Minibinder design against hemerythrin-like metal-binding protein

Target sequence: MALMVWNDKFSVGVKELDDHHKKLVALVNELHDAMKVGKTKEIMDDIIARLTDYTKFHFLAEEKYMVKYSYPQYTQHKLEHDKFTEKVLQFQKDLKDGKFAISMEIMTFLKDWLINHISGSDKKYGPFFNEHGLK

Starting binder sequence: SEEEKEEREDLAFFHEGLGYDYQELKEKAKGKGAKVLLRIFERRKKRLERMAKEGAPIEELEKAYRELKRVFERLSREVKRELQ

All structures and binding effects described here are computed predictions, and none has been measured.

Trial 1. The binder mutations are E9N+F14M+E16V, all in helix 1. E9 has no steady target contact, F14 rests on target T108, and E16 on target K36. In this variant, predicted recognition of the target is poorer than in the starting sequence, which remains the parent. No reliable binding pose emerges, so the loss cannot be traced to a particular contact.

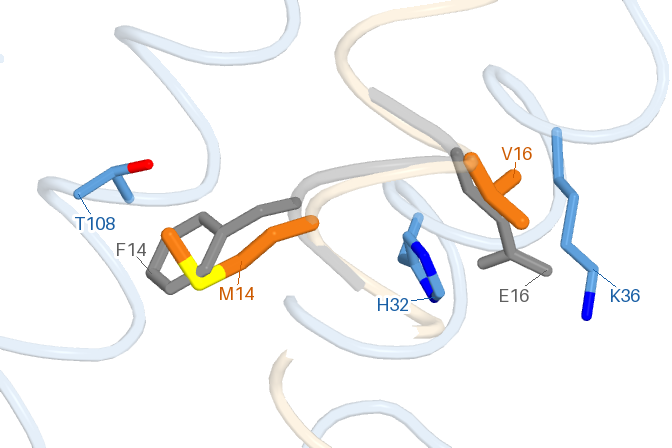
F14M+E16V overlaid on the parent pose near target H32, K36 and T108, with old side chains gray, new ones orange and target residues blue. The close-ups each come from a single predicted structure, whose polar contacts are dashed; only those that persist from model to model count as bonds in the text.

Trial 2. In F13H+L18F+D21E+K28E, binder F13 starts against target L3, H32, M107, T108 and K111, L18 against M104, and K28 against F100. Binder D21 hydrogen-bonds to the target backbone at I102, S103 and M104, and to the S103 side chain. Modelled binding suffers, and the parent stays. The pose is uncertain. One possible cause is that glutamate keeps the charge of D21 but is too long for its hydrogen bonds.

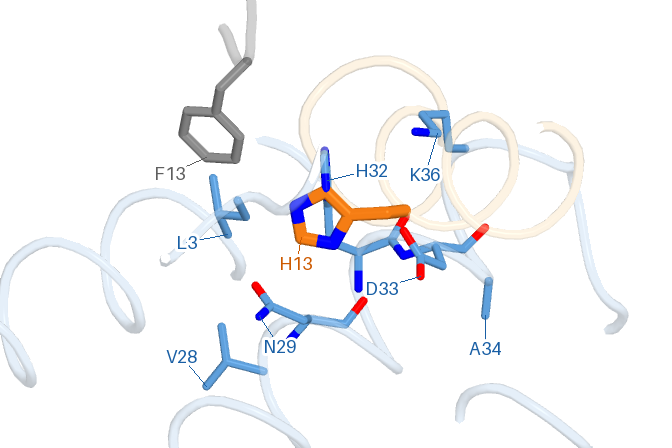
F13H overlaid on the parent pose near target L3, H32 and K36.

Trial 3. D21F+L25K+K80R changes D21 again, along with L25, which touches target F100 and A101, and K80, which touches F100. Given these mutations, the model expects diminished binding, and they are dropped. There is no dependable pose. Phenylalanine cannot accept the aspartate's hydrogen bonds, and K25 brings charge to a nonpolar contact, so either could be responsible.

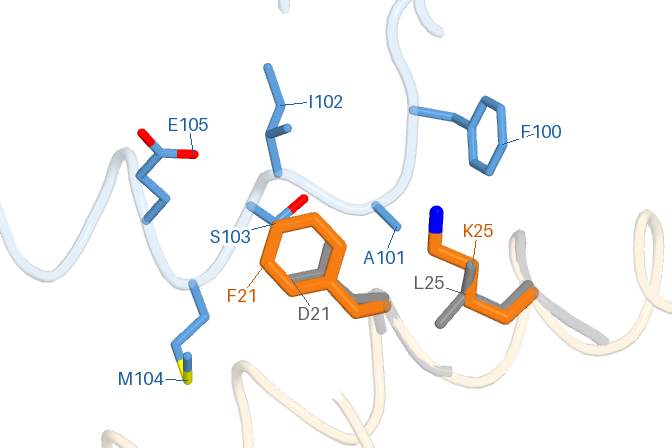
D21F+L25K overlaid on the parent pose beside target residues F100 to E105.

Trial 4. F14K+G17F+S76K replaces F14, which lies on target T108, G17, which only grazes target M104, and S76, which has no steady contact. Predicted recognition is greatly improved, and this variant becomes the parent. F17 now packs against target L3, H32, M104 and M107, while K76 hydrogen-bonds to the backbone of target A101. K14 makes only glancing contact, and binder F13 gives up M107 and T108. The new ring probably fills a largely nonpolar space that glycine leaves empty, though the gain belongs to the three mutations together.

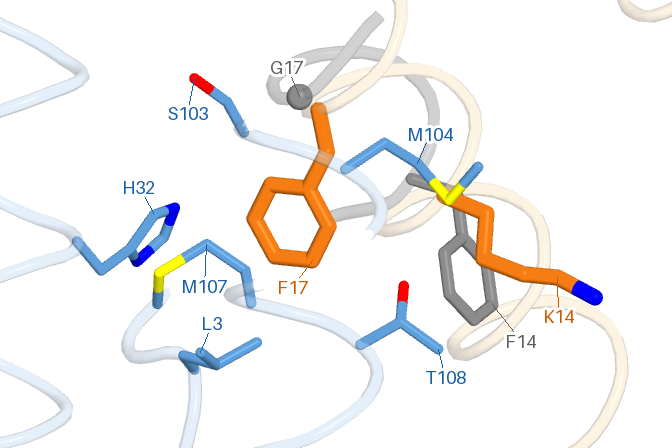
G17F+F14K with target L3, H32, M104, M107 and T108.

Trial 5. F13H+E24W alters F13, now against target M1, L3 and H32, and E24, which touches target F100 and hydrogen-bonds to the A101 backbone. The pair hurts computed binding and is not kept. H13 contacts target L3 and K111. W24 still touches F100 but loses the hydrogen bond, and binder K28 loses F100. A bulky indole may suit this edge of the target loop less well than a carboxylate.

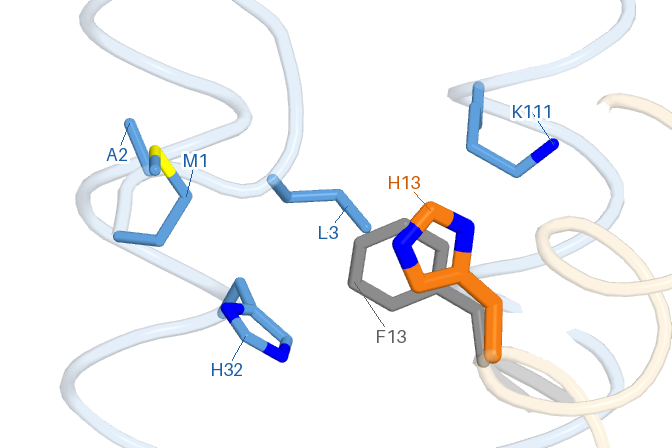
F13H with target M1, L3, H32 and K111.

Trial 6. D21T+Y65K+F72G combines a change at the hydrogen-bonding D21 with two in helix 3, where Y65 brushes target M104 and F72 brushes target A101. The model expects sharply diminished binding, so the parent is retained. No trustworthy pose is found. Threonine lacks the carboxylate, and trading two aromatic residues for lysine and glycine may also loosen the binder's fold.

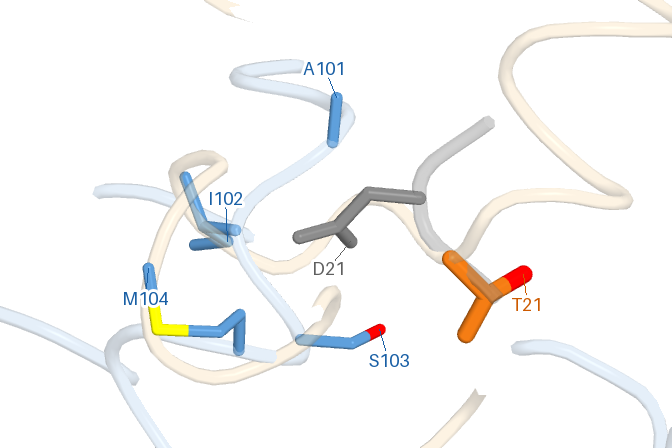
D21T overlaid on the parent pose beside target A101, I102, S103 and M104.

Trial 7. F17S+K76F+V79Q changes the ring lying among target L3, H32, M104 and M107, the lysine bonded to target A101, and a valine on target F100. Predicted recognition is much poorer than in the parent, which stays. The variant cannot be placed with confidence. Serine would leave the space around position 17 mostly empty, and F76 cannot donate the lysine's hydrogen bond.

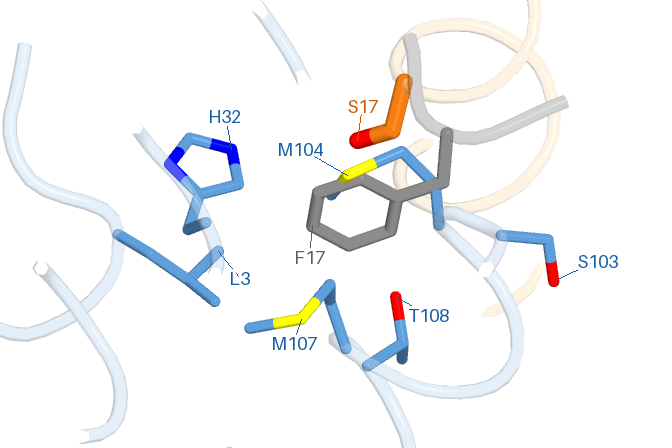
F17S with target L3, H32, M104, M107 and T108.

Trial 8. In E16Q+E24D+L25P+K28E, binder E16 starts with a hydrogen bond to target H32, and the other three residues touch target F100, with E24 and L25 also reaching A101. Modelled binding is badly hurt, and the set is discarded. The pose is unreliable. Proline at 25 is a plausible cause, since it would disrupt helix 1 where it meets the target loop.

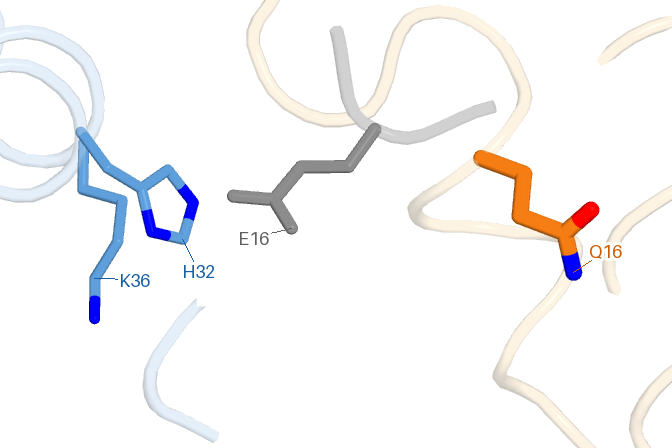
E16Q overlaid on the parent pose near target H32 and K36.

Trial 9. E24V+Y65F+L83Y replaces E24, on target F100 and A101, Y65, at the fringe of target M104, and L83, on F100. Expected binding is diminished, and the parent is unchanged. V24 keeps F100 but loses the A101 hydrogen bond, as W24 does in trial 5, which suggests that this bond is useful. Y83 also leaves F100, binder E16 loses its bond to target H32, and F65 remains marginal.

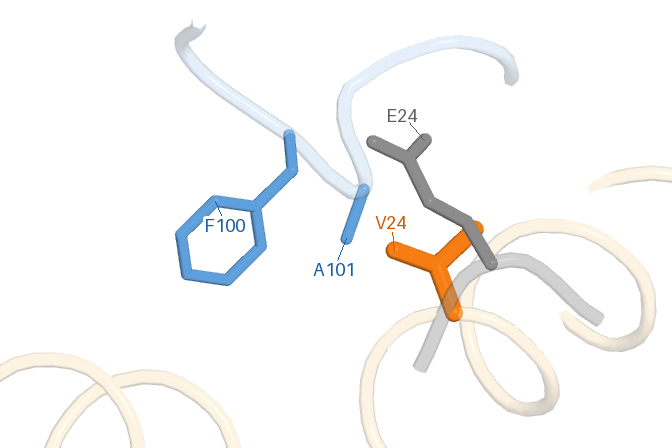
E24V with target F100 and A101.

Trial 10. The mutations are D10S+F13D+L38A+Y65W. Binder D10 forms a salt bridge with target K111 but also lies near the like-charged target D112. F13 touches target M1, L3 and H32, Y65 skims target M104, and L38 has no steady contact. Predicted recognition is far better than in the parent, and all four are carried forward. D13 takes over the K111 salt bridge, while S10 makes no steady contact and removes the charge near D112. W65 packs against M104, binder F17 adds target T108, and binder Y20 gains a hydrogen bond to H32. Better charge placement and fuller burial of M104 probably both contribute.

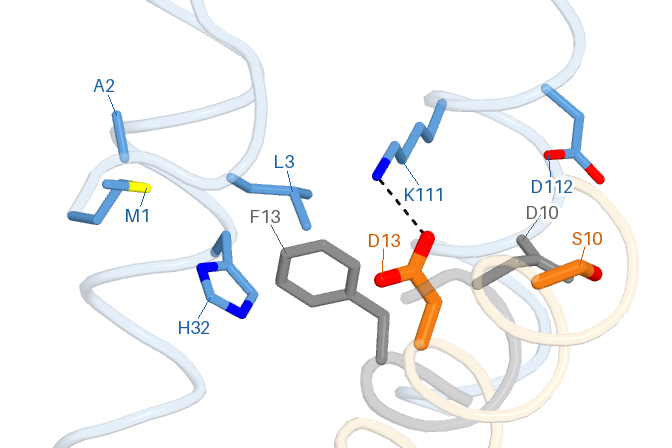
F13D+D10S with target L3, H32, K111 and D112.

Trial 11. F17V+L83M changes F17, which contacts target L3, H32, M104, M107 and T108, and L83, on target F100. The pair severely hurts computed binding and is set aside. No clear pose remains. Methionine is a mild substitute for leucine, so the likelier cause is valine, which is nonpolar but short, and whose branched shape suits a helix poorly.

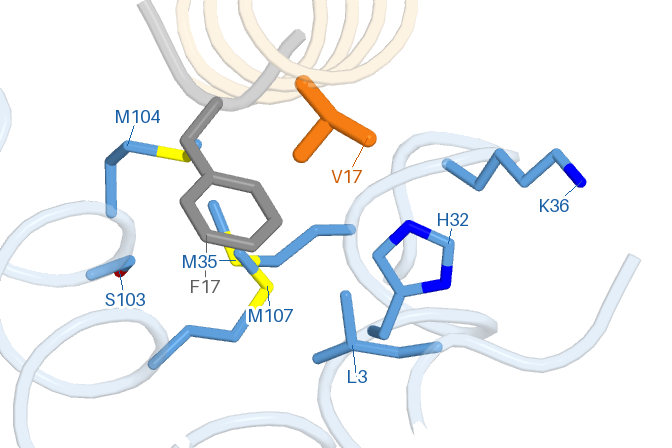
F17V with target L3, H32, M35, M104 and M107.

Trial 12. F17N+K76E changes the same ring and the lysine that hydrogen-bonds to the target A101 backbone. The model expects greatly diminished binding, and the parent stays. Again the pose is unresolved. Asparagine brings a small polar group to a mostly nonpolar patch, and glutamate cannot donate a hydrogen bond to a backbone carbonyl. Either could account for the loss.

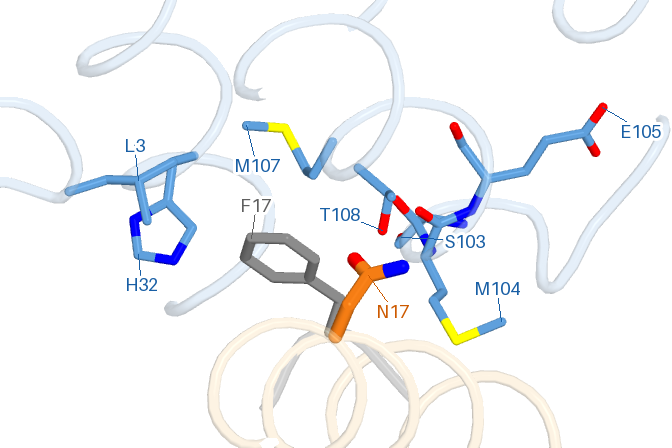
F17N overlaid on the parent pose near target L3, H32, M104 and M107.

Trial 13. E6R+K69Y replaces E6, which has no steady target contact, and K69, which lies against target M104. Predicted recognition is improved, and this variant becomes the parent. R6 stays clear of the target, while Y69 keeps the M104 contact. An aromatic ring may fit the methionine better than a lysine chain does, although the contacts do not reveal the gain and R6 could contribute.

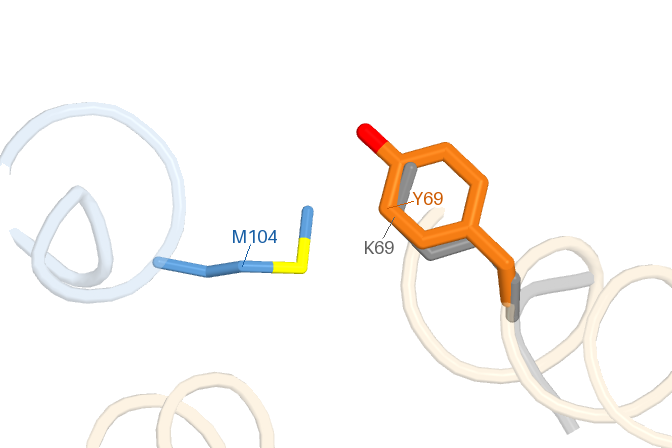
K69Y with target M104.

Trial 14. E3A+I40E+I58L changes one residue in each binder helix, none in steady contact with the target. The set neither helps nor hurts modelled binding appreciably, so the parent is kept. The new residues also stay off the interface, which probably explains their tolerance.

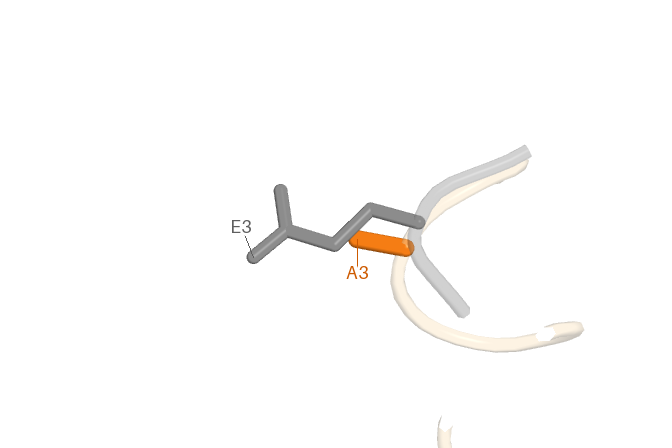
E3A, with no target residue close enough to draw.

Trial 15. D13F+F17G+Y69K+K76S restores four starting residues. In the parent, D13 pairs with target K111, F17 sits among target L3, H32, M104, M107 and T108, Y69 touches M104, and K76 bonds to target A101. Expected binding is greatly diminished, and the reversions are dropped. F13 reaches L3, H32, M107, T108 and K111, but G17 hardly meets the target, and K69 and S76 have no steady contact. Binder Y20 also loses H32. A ring at 13 apparently cannot make up for these combined losses.

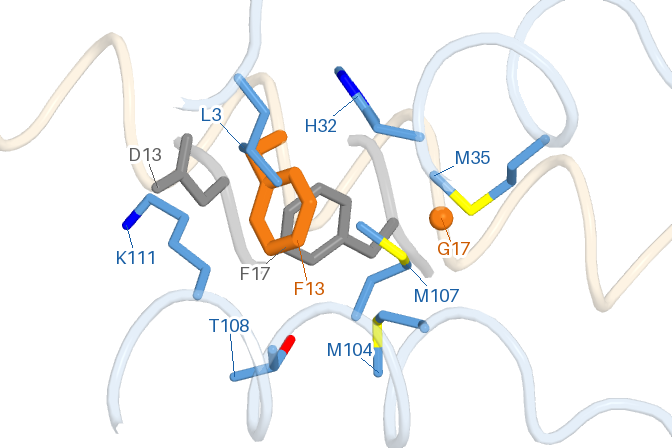
D13F+F17G with target L3, H32, M104, M107, T108 and K111.

Trial 16. E16R+D21E+L25F+L83V changes E16, bonded to target H32, D21, bonded along target I102 to M104, and two leucines on target F100. Predicted recognition is far poorer than in the parent, which stays. No convincing pose is obtained. As in trial 2, glutamate may be too long for position 21, though the other three mutations also disturb contacts.

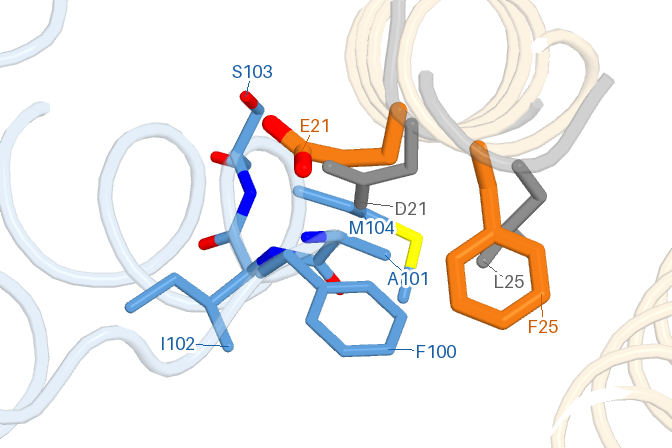
D21E+L25F overlaid on the parent pose beside target residues F100 to M104.

Trial 17. K14M+F17L+K28S replaces K14, now against target M104, the F17 ring, and K28, on target F100. The set strongly hurts computed binding and is not kept. L17 retains target H32, M104 and M107 but loses L3 and T108. M14 only grazes the target, S28 leaves F100, and binder E16 and Y20 lose their hydrogen bonds to H32. Leucine seems too small to span the patch that phenylalanine covers.

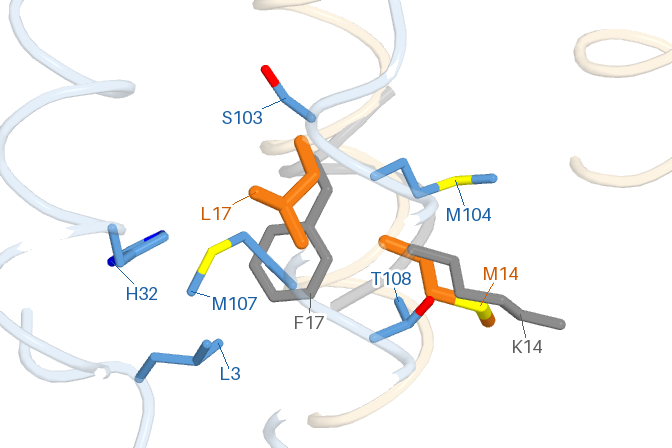
F17L+K14M with target L3, H32, M104, M107 and T108.

The best design comes from trial 13 and carries E6R+D10S+F13D+F14K+G17F+L38A+Y65W+K69Y+S76K. It has a confidently modelled interface and is predicted to bind far better than the starting sequence.

Final binder sequence: SEEEKRERESLADKHEFLGYDYQELKEKAKGKGAKVLARIFERRKKRLERMAKEGAPIEELEKAWRELYRVFERLKREVKRELQ

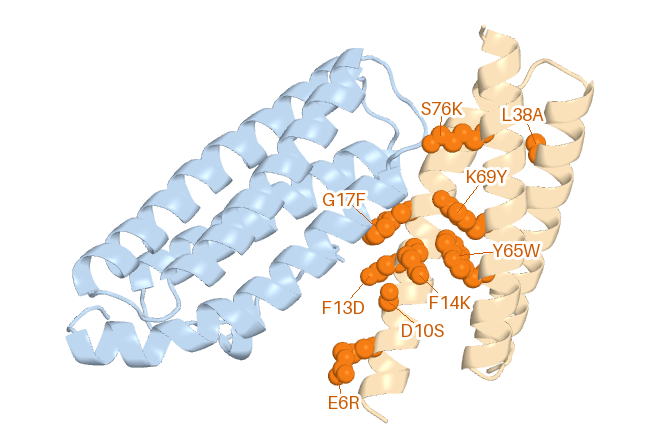
The final complex, with the target pale blue, the binder pale orange and side chains that differ from the start shown as orange spheres.

The predictions favor a binder with two central residues on helix 1: phenylalanine at 17, filling the patch formed by target L3, H32, M104, M107 and T108, and aspartate at 21, accepting hydrogen bonds from the target backbone at I102 to M104. Every variant that replaces either has poorer predicted binding, although each also carries other mutations.

Around these, the favored design surrounds target M104 with binder K14, L18 and the aromatic W65 and Y69. It covers target F100 with L25, V79, L83 and the aliphatic parts of E24, K28 and K80. Polar partners complete the interface: binder D13 for target K111, E16 and Y20 for target H32, and E24 and K76 for the target A101 backbone.

The predictions argue against smaller or polar residues at binder position 17, a longer or uncharged residue at 21, and loss of the hydrogen bonds at 24 and 76. More tentatively, they discourage proline within helix 1 and an acidic side chain near target D112.